The nanobody covered a largely helical surface of ribosomal protein L7Ae from Peptococcus, where hydrophobic side chains lay among charged and polar ones. All structures and binding outcomes described here were computed predictions, not experimental measurements.

Target sequence: MLTNNDSDQKLLTLLGFAQRAKKVISGDANVRAFLKKRQVKLLILADDISNEAKERWQRKANEHQVPTIIAADKKRLGLSIGQSPRAIIGLLDDSFAKAIKECRMDTMKK

Starting nanobody: DVQLQESGGGLVQAGGSLRLSCAASGSILSFLIMGWWRQAPGKEREFVARIIIGRITDLADSVKGRFTISIDSAENTLALQMNRLKPEDTAVYYCFAIDDNEYWGQGTQVTVSS

In silico complex, binder last:
């Protein structure tokens, strides 16, 4: 009922910093390529994409043993990394990936 | 509005240890990222260590195994324990913190003599 923290905002702030540290990729083709190279540590899917698209990406990520989370929306994800709306973002760094996952889990414990 | 103040710098012989502290005017637990950068004379500022969401640490390769970053919530400080110091660790060390904004301290000098 009461929300005093925007769980997506902390994730978006971490994404912005990760982008400046050059630890983020985005876009369908780039994410597919980096998954094949085993360089993606976490996938983030916008919540406003279709359920079919979410399922497809979750299956693709699972094939590569990459965890996925669903957060924010295309517009907010794009803005967080200084770009146009993004359906999918890949984290290339274990520390940022772990931080984002744990930040999300902390919010869910509330 | 946030103020960061470093302390603990000084002169030390190679192989020695120093502990840097960074005091924050607000609650240190409110920052998403805190850490340390350093700048040697004539060089660009370089990343040293950071702690993300108060518990996930990331260190530069050049200091791994020698430096440890931690938060002392009781003292409301960020610490950098520096062991097995080398002359190349000589620099001004800056504390930084990130929430919606970026904040930087004034820096503290660390000098490692051979």
């Amino acid at each position: 009922m009461l929300t005093n923290n925007d769980s997506d905002q902390k994730l978006l702030t971490l994404l912005g910093f990760a982008q400046r540290a050059k630890k983020v990729i985005s876009g369908d083709a780039n994410v597919r390529a980096f998954l094949k190279k085993r360089q993606v540590k976490l996938l983030i899917l916008a919540d406003d994409i279709s359920n079919e698209a979410k399922e497809r990406w979750q299956r693709k990520a699972n094939e590569h043993q990459v965890p996925t989370i669903i957060a924010a929306d295309k517009k907010r994800l794009g803005l967080s990394i200084g770009q146009s709306p993004r359906a999918i973002i890949g984290l290339l760094d274990d520390s940022f990936a772990k931080a984002i996952k744990e930040c999300r889990m902390d919010t869910m414990k509330k | 509005d946030v103020q960061l103040q470093e302390s603990g710098g000084g002169l030390v012989q190679a192989g020695g240890s120093l502990r840097l502290s960074c005091a924050a005017s607000g609650s240190i637990l409110s920052f998403l990222i805190m850490g340390w950068w350093r700048q040697a004379p004539g060089k660009e500022r370089e990343f040293v260590a950071r702690i993300i969401i108060g518990r996930i640490t990331d260190l530069a390769d050049s200091v791994k195994g020698r430096f440890t970053i931690s938060i002392d919530s009781a003292e409301n400080t960020l610490a950098l324990q520096m062991n097995r110091l080398k002359p190349e660790d000589t620099a001004v060390y800056y504390c930084f913190a990130i929430d919606d904004n970026e904040y930087w301290g004034q820096g503290t000098q660390v000098t490692v003599s051979s």

Residues were numbered sequentially along each chain, not by an antibody scheme, and every substitution was in the binder. Initially, CDR1 lay against target Lys10, Thr13, Leu14 and Phe17, CDR2 mainly covered the stretch from target Ser95 to Asp106, and CDR3 met target Phe17 and Arg20.

## Position 57

The mutant p.Thr57Ile scored far below the starting design, which was retained. In CDR2, Thr57 had only grazed target Ser95. The mutant could not be placed reliably on the target, so contacts offered no explanation.

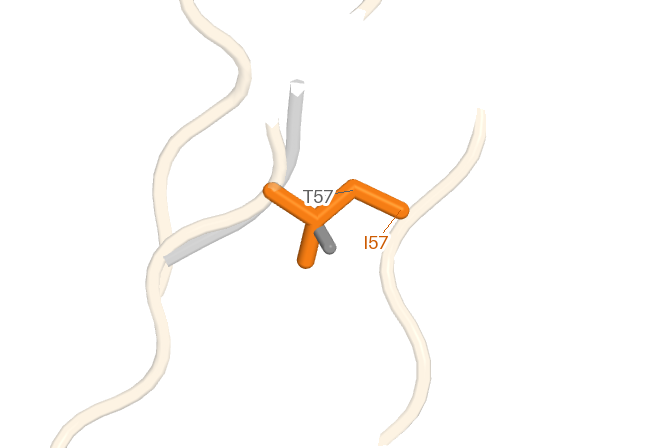
The p.Thr57Ile mutant laid onto the earlier pose, with the old side chain gray and the new one orange; target residues, blue in close-ups, are too distant to be drawn. Dashes in these pictures mark polar contacts in a single prediction; the text goes by what most predictions agree on, which may be fewer bonds.

## Positions 33, 56 and 57

Together, p.Ile33Leu, p.Ile56Tyr and p.Thr57Ile were predicted to be beneficial, and this mutant became the current lead. In CDR1, Leu33 kept target Phe17 and exchanged Leu14 for Phe96. In CDR2, Tyr56 retained target Ser95, Lys98 and Ala99 and reached Glu102, adding a hydrogen bond that isoleucine cannot make. Ile57 still only brushed target Ser95, while binder Arg55 lost its salt bridge to target Asp106. No single substitution could be credited, but Ile57 was evidently tolerated in this setting.

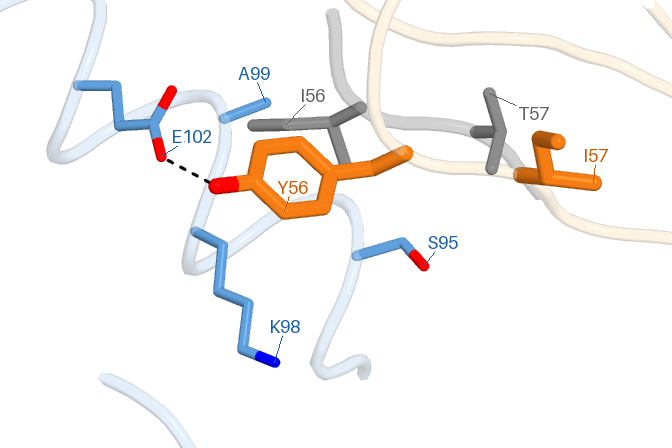
The p.Ile56Tyr and p.Thr57Ile substitutions with target Ser95, Lys98, Ala99 and Glu102.

## Position 52

With p.Ile52Val, the modelled interaction got weaker, and isoleucine stayed. This CDR2 residue had rested against target Ser95, Phe96 and Ala99, whereas valine reached only Ala99. Removing one carbon probably left the site underfilled.

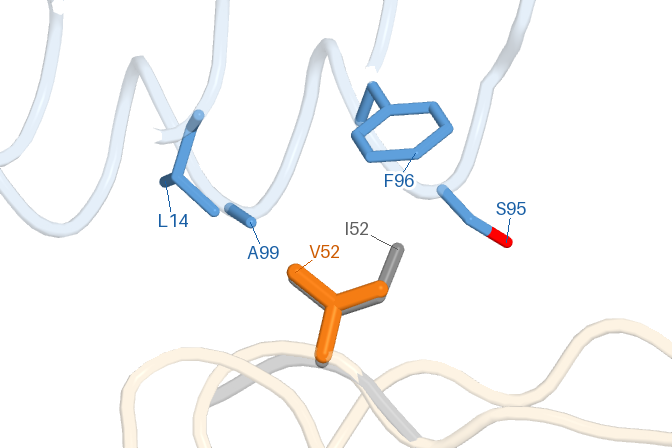
The p.Ile52Val substitution with target Leu14, Ser95, Phe96 and Ala99.

## Position 53

The substitution p.Ile53Leu was predicted to boost binding and was carried forward. In CDR2, leucine preserved the contacts with target Ala99 and Glu102 and added Cys103. The two side chains are isomers, so branching farther from the backbone presumably fitted this helix better.

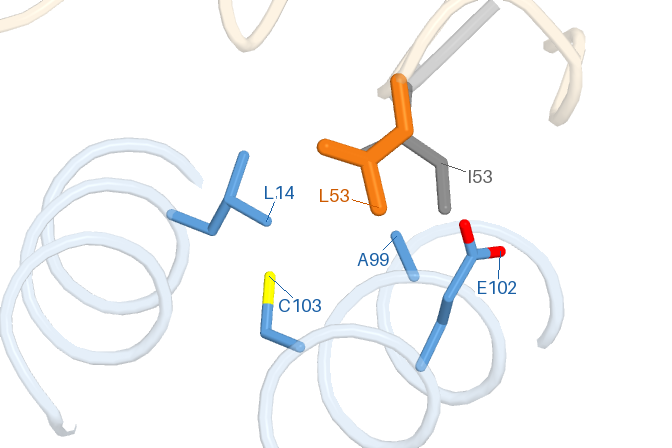
The p.Ile53Leu substitution with target Leu14, Ala99, Glu102 and Cys103.

## Positions 32, 50 and 55

Combining p.Leu32Trp, p.Arg50Lys and p.Arg55Asn was predicted to be strongly deleterious, and the current lead stood. Binder Leu32 had touched target Lys10 and Thr13, binder Arg50 had lain against target Phe17 and Phe96, and binder Arg55 had paired with target Glu102. No dependable pose emerged, leaving the added bulk and the lost charge as untested explanations.

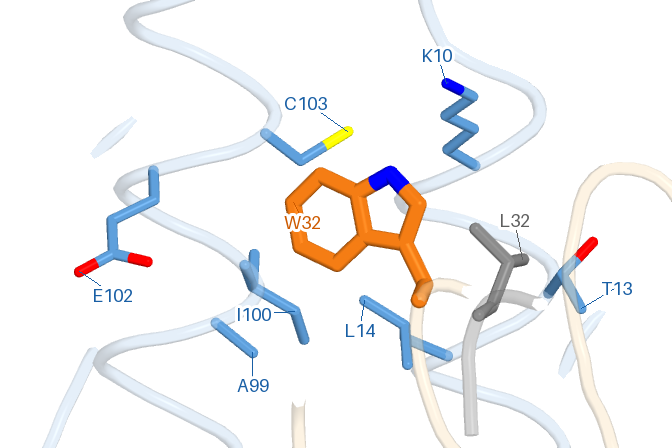
The p.Leu32Trp substitution with target residues including Lys10, Thr13 and Leu14.

## Position 53 revisited

The p.Leu53Phe mutant scored below the current lead and was discarded. Phenylalanine kept target Ala99, Glu102 and Cys103 and also reached Leu14, but the backbone hydrogen bond between binder Ile57 and target Ser95 disappeared. The larger ring may have shifted the loop, outweighing its extra contact.

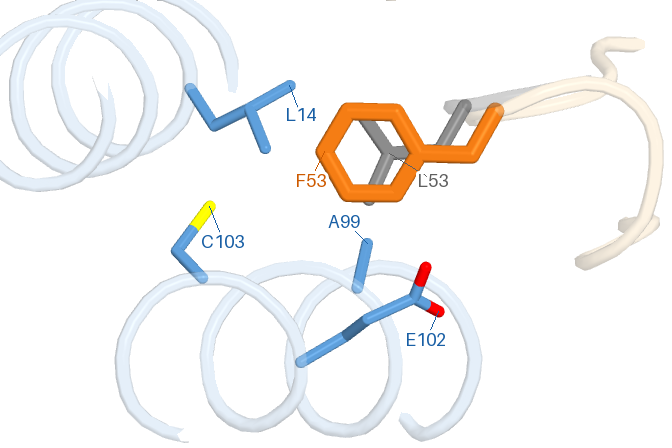
The p.Leu53Phe substitution with target Leu14, Ala99, Glu102 and Cys103.

## Position 98

The modelled interaction became much stronger with p.Ile98Leu, which joined the current lead. In CDR3, isoleucine had touched target Phe17, while leucine also reached Thr13. Elsewhere, binder Leu32 gained target Leu14, and framework Trp37 gained target Phe17. The altered branching apparently let the nanobody settle more closely around this hydrophobic patch.

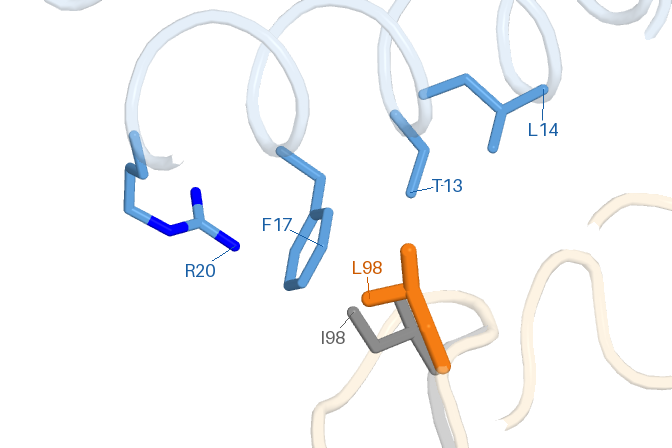
The p.Ile98Leu substitution with target Thr13, Leu14, Phe17 and Arg20.

## Positions 32, 53 and 56

A mutant carrying p.Leu32Ile, p.Leu53Asn and p.Tyr56Ile scored far below the current lead and was dropped. Ile32 kept the same partners. Asn53 traded packing for hydrogen bonds to target Glu102 and the Ala99 backbone, while Ile56 lost tyrosine's hold on Glu102. Binder Leu33 also lost target Phe96, and the Ile57 backbone bond broke. The new polar contacts apparently did not compensate.

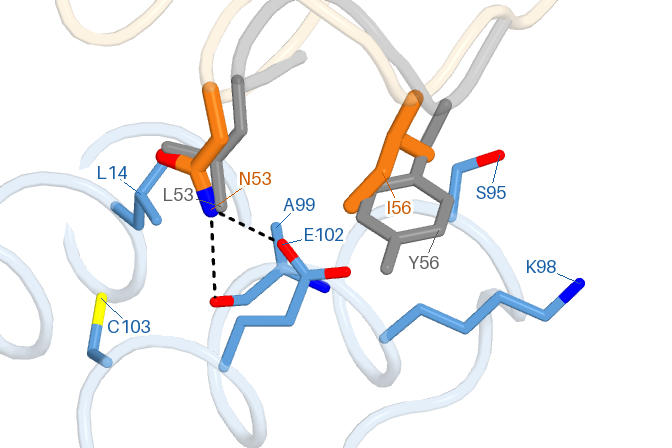
The p.Tyr56Ile and p.Leu53Asn substitutions with target Ser95, Lys98, Ala99, Glu102 and Cys103.

## Position 56

Alone, p.Tyr56Ile was predicted to diminish binding, so tyrosine remained. Isoleucine still touched target Ser95, Lys98 and Ala99 but neither reached nor hydrogen-bonded to Glu102. Binder Asp58 gained target Ser95, but binder Leu53 lost target Glu102 and the Ile57 backbone bond vanished. This supported a role for tyrosine's length and hydroxyl, and the smaller penalty suggested that the preceding mutant's other substitutions had added a cost.

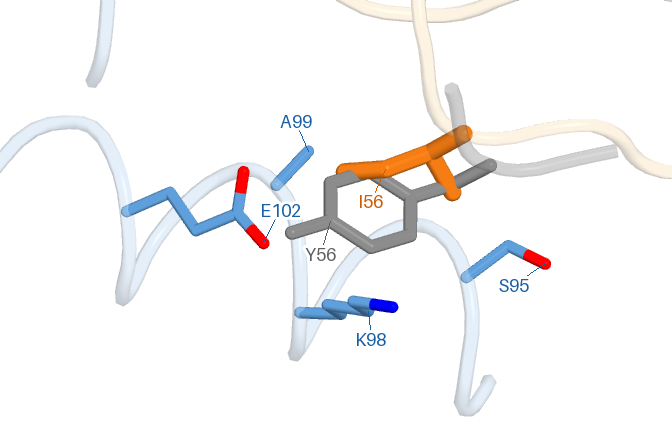
The p.Tyr56Ile substitution with target Ser95, Lys98, Ala99 and Glu102.

## Positions 29, 53 and 56

The combination of p.Leu29Asp, p.Leu53Ile and p.Tyr56Ile was predicted to be deleterious and was not kept. CDR1 position 29 made no lasting contact before or after. Ile53 touched only target Ala99, and Ile56 again fell short of target Glu102. Binder Arg55 regained its salt bridge to target Asp106, which seemingly did not offset these losses.

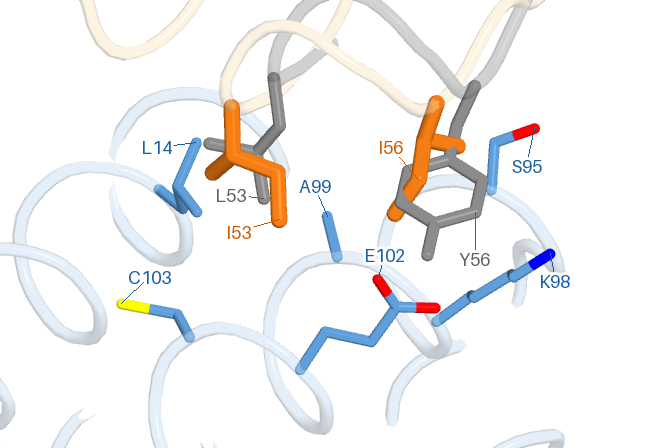
The p.Tyr56Ile and p.Leu53Ile substitutions with target Ser95, Lys98, Ala99, Glu102 and Cys103.

## Positions 32, 54 and 56

The modelled interaction weakened with p.Leu32Ile, p.Gly54Arg and p.Tyr56Ile, leaving the current lead unchanged. Ile32 retained target Lys10, Thr13 and Leu14, and neither glycine nor arginine at CDR2 position 54 engaged the target steadily. The contact changes matched those of p.Tyr56Ile alone, which could have accounted for the decline.

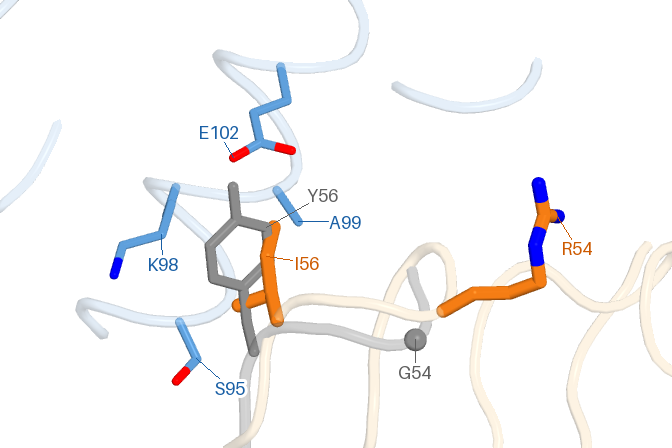
The p.Tyr56Ile and p.Gly54Arg substitutions with target Ser95, Lys98, Ala99 and Glu102.

## Position 52 revisited

The substitution p.Ile52Tyr was predicted to diminish binding sharply and was rejected. Tyrosine kept target Ser95, Phe96 and Ala99 but lost Leu14, which isoleucine by then reached, and binder Leu33 lost target Phe96. Taken with the valine result, this suggested a site with narrow size limits.

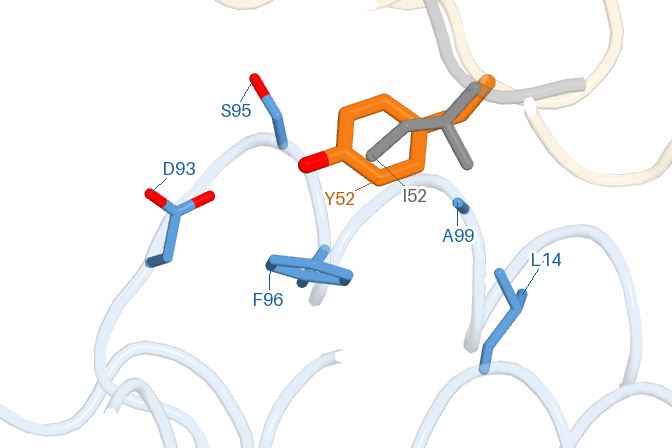
The p.Ile52Tyr substitution with target Leu14, Asp93, Ser95, Phe96 and Ala99.

## Position 55

The p.Arg55Met mutant scored far below the current lead, so arginine was kept. Methionine, long but uncharged, could not replace the salt bridge to target Glu102 and found no steady partner. Charge pairing therefore appeared important here.

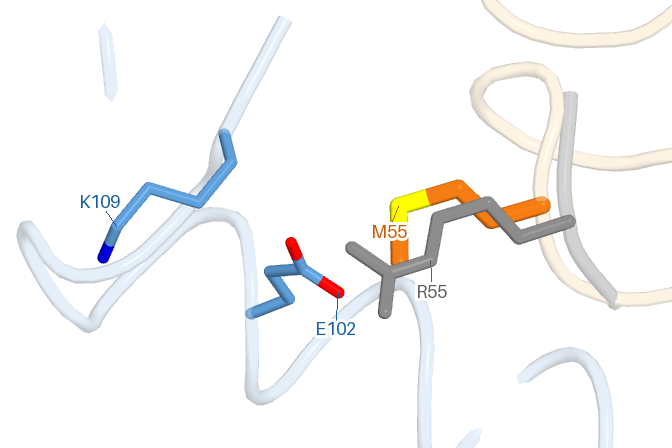
The p.Arg55Met substitution with target Glu102 and Lys109.

## Position 33

With p.Leu33Phe, the modelled interaction got much weaker, and leucine stayed. Both residues touched target Phe17 and Phe96. Binder Arg50 gained a salt bridge to target Asp93 and a hydrogen bond to Ser95, but binder Leu32 lost target Leu14 and the Ile57 backbone bond broke. The ring may have wedged its neighbours out of place.

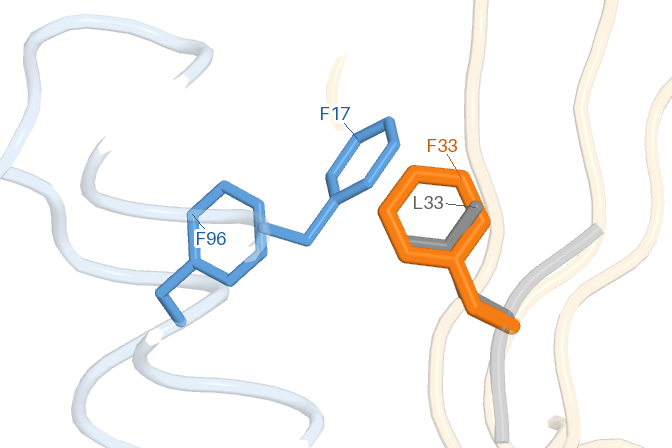
The p.Leu33Phe substitution with target Phe17 and Phe96.

## Positions 52, 56 and 58

Introducing p.Ile52Leu, p.Tyr56Trp and p.Asp58His was predicted to be strongly deleterious, and none was adopted. Leu52 lost target Leu14 and Ser95, while Trp56 still hydrogen-bonded to target Glu102 without packing against it. His58 removed a negative charge near target Asp93 but made only glancing contact. Although binder Arg50 gained polar bonds, Leu33 lost target Phe96 and the Ile57 backbone bond disappeared. The effects could not be separated.

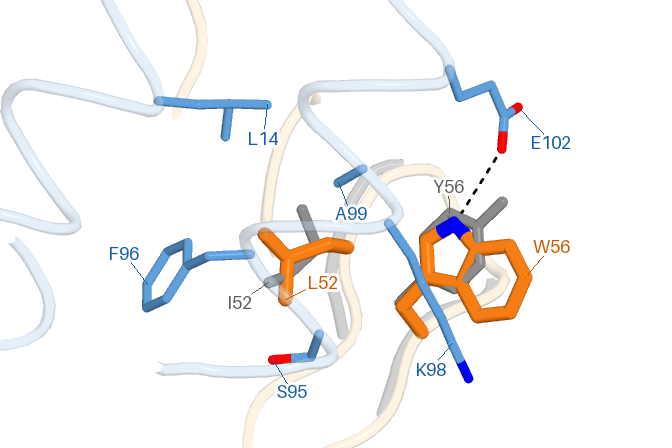
The p.Tyr56Trp and p.Ile52Leu substitutions with target Leu14, Ser95, Phe96, Lys98, Ala99 and Glu102.

## Positions 32, 33 and 50

The mutant with p.Leu32Ser, p.Leu33Phe and p.Arg50Val scored far below the current lead and was set aside. Ser32 merely skimmed target Lys10, losing Thr13 and Leu14. Phe33 added target Leu14 as binder Ile52 lost it, and Val50 touched target Phe17 instead of Phe96. New contacts with target Arg20, Ala21 and Lys23 suggested a shifted interface, and p.Leu33Phe had already been costly alone.

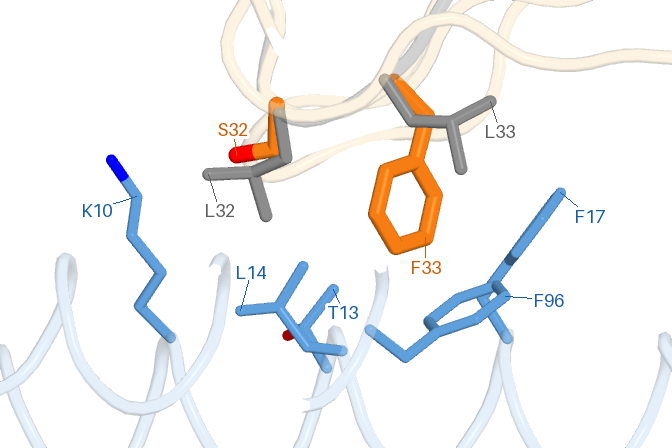
The p.Leu33Phe and p.Leu32Ser substitutions with target Lys10, Thr13, Leu14, Phe17 and Phe96.

## Preferences of the target surface

The best design carried p.Ile33Leu, p.Ile53Leu, p.Ile56Tyr, p.Thr57Ile and p.Ile98Leu. It scored far above the starting nanobody, with a confidently modelled interface.

Final nanobody: DVQLQESGGGLVQAGGSLRLSCAASGSILSFLLMGWWRQAPGKEREFVARIILGRYIDLADSVKGRFTISIDSAENTLALQMNRLKPEDTAVYYCFALDDNEYWGQGTQVTVSS

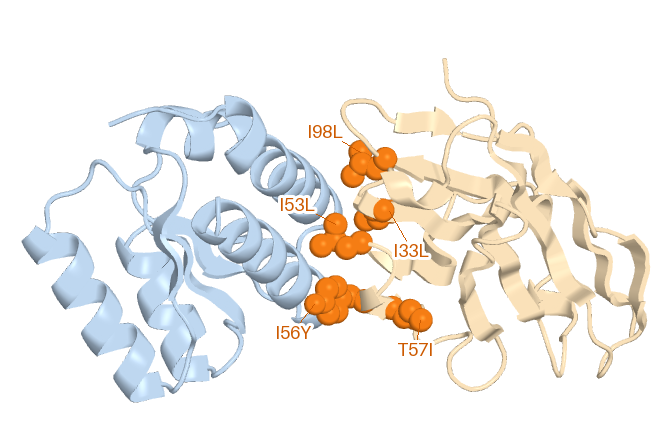
The final complex, with the target pale blue, the binder pale orange and side chains that differ from the start as orange spheres.

The predictions favored medium-sized aliphatic side chains over target Thr13, Leu14, Phe17, Phe96, Ala99 and Cys103: leucine at binder positions 33, 53 and 98, and isoleucine at 52. Binder Leu32, Trp37, Arg50 and Phe96 completed this packing, though none was tested alone. Target Glu102 was best served by a positive charge at binder position 55 and a hydrogen-bonding tyrosine at 56, while binder Glu102 paired with target Arg20.

The predictions disfavored aromatic rings at binder positions 33, 52 and 53, a shorter side chain at 52, and loss of the charge at 55. Many lower-scoring mutants also lost the backbone hydrogen bond from binder Ile57 to target Ser95, and new polar contacts did not rescue those that disturbed the hydrophobic fit.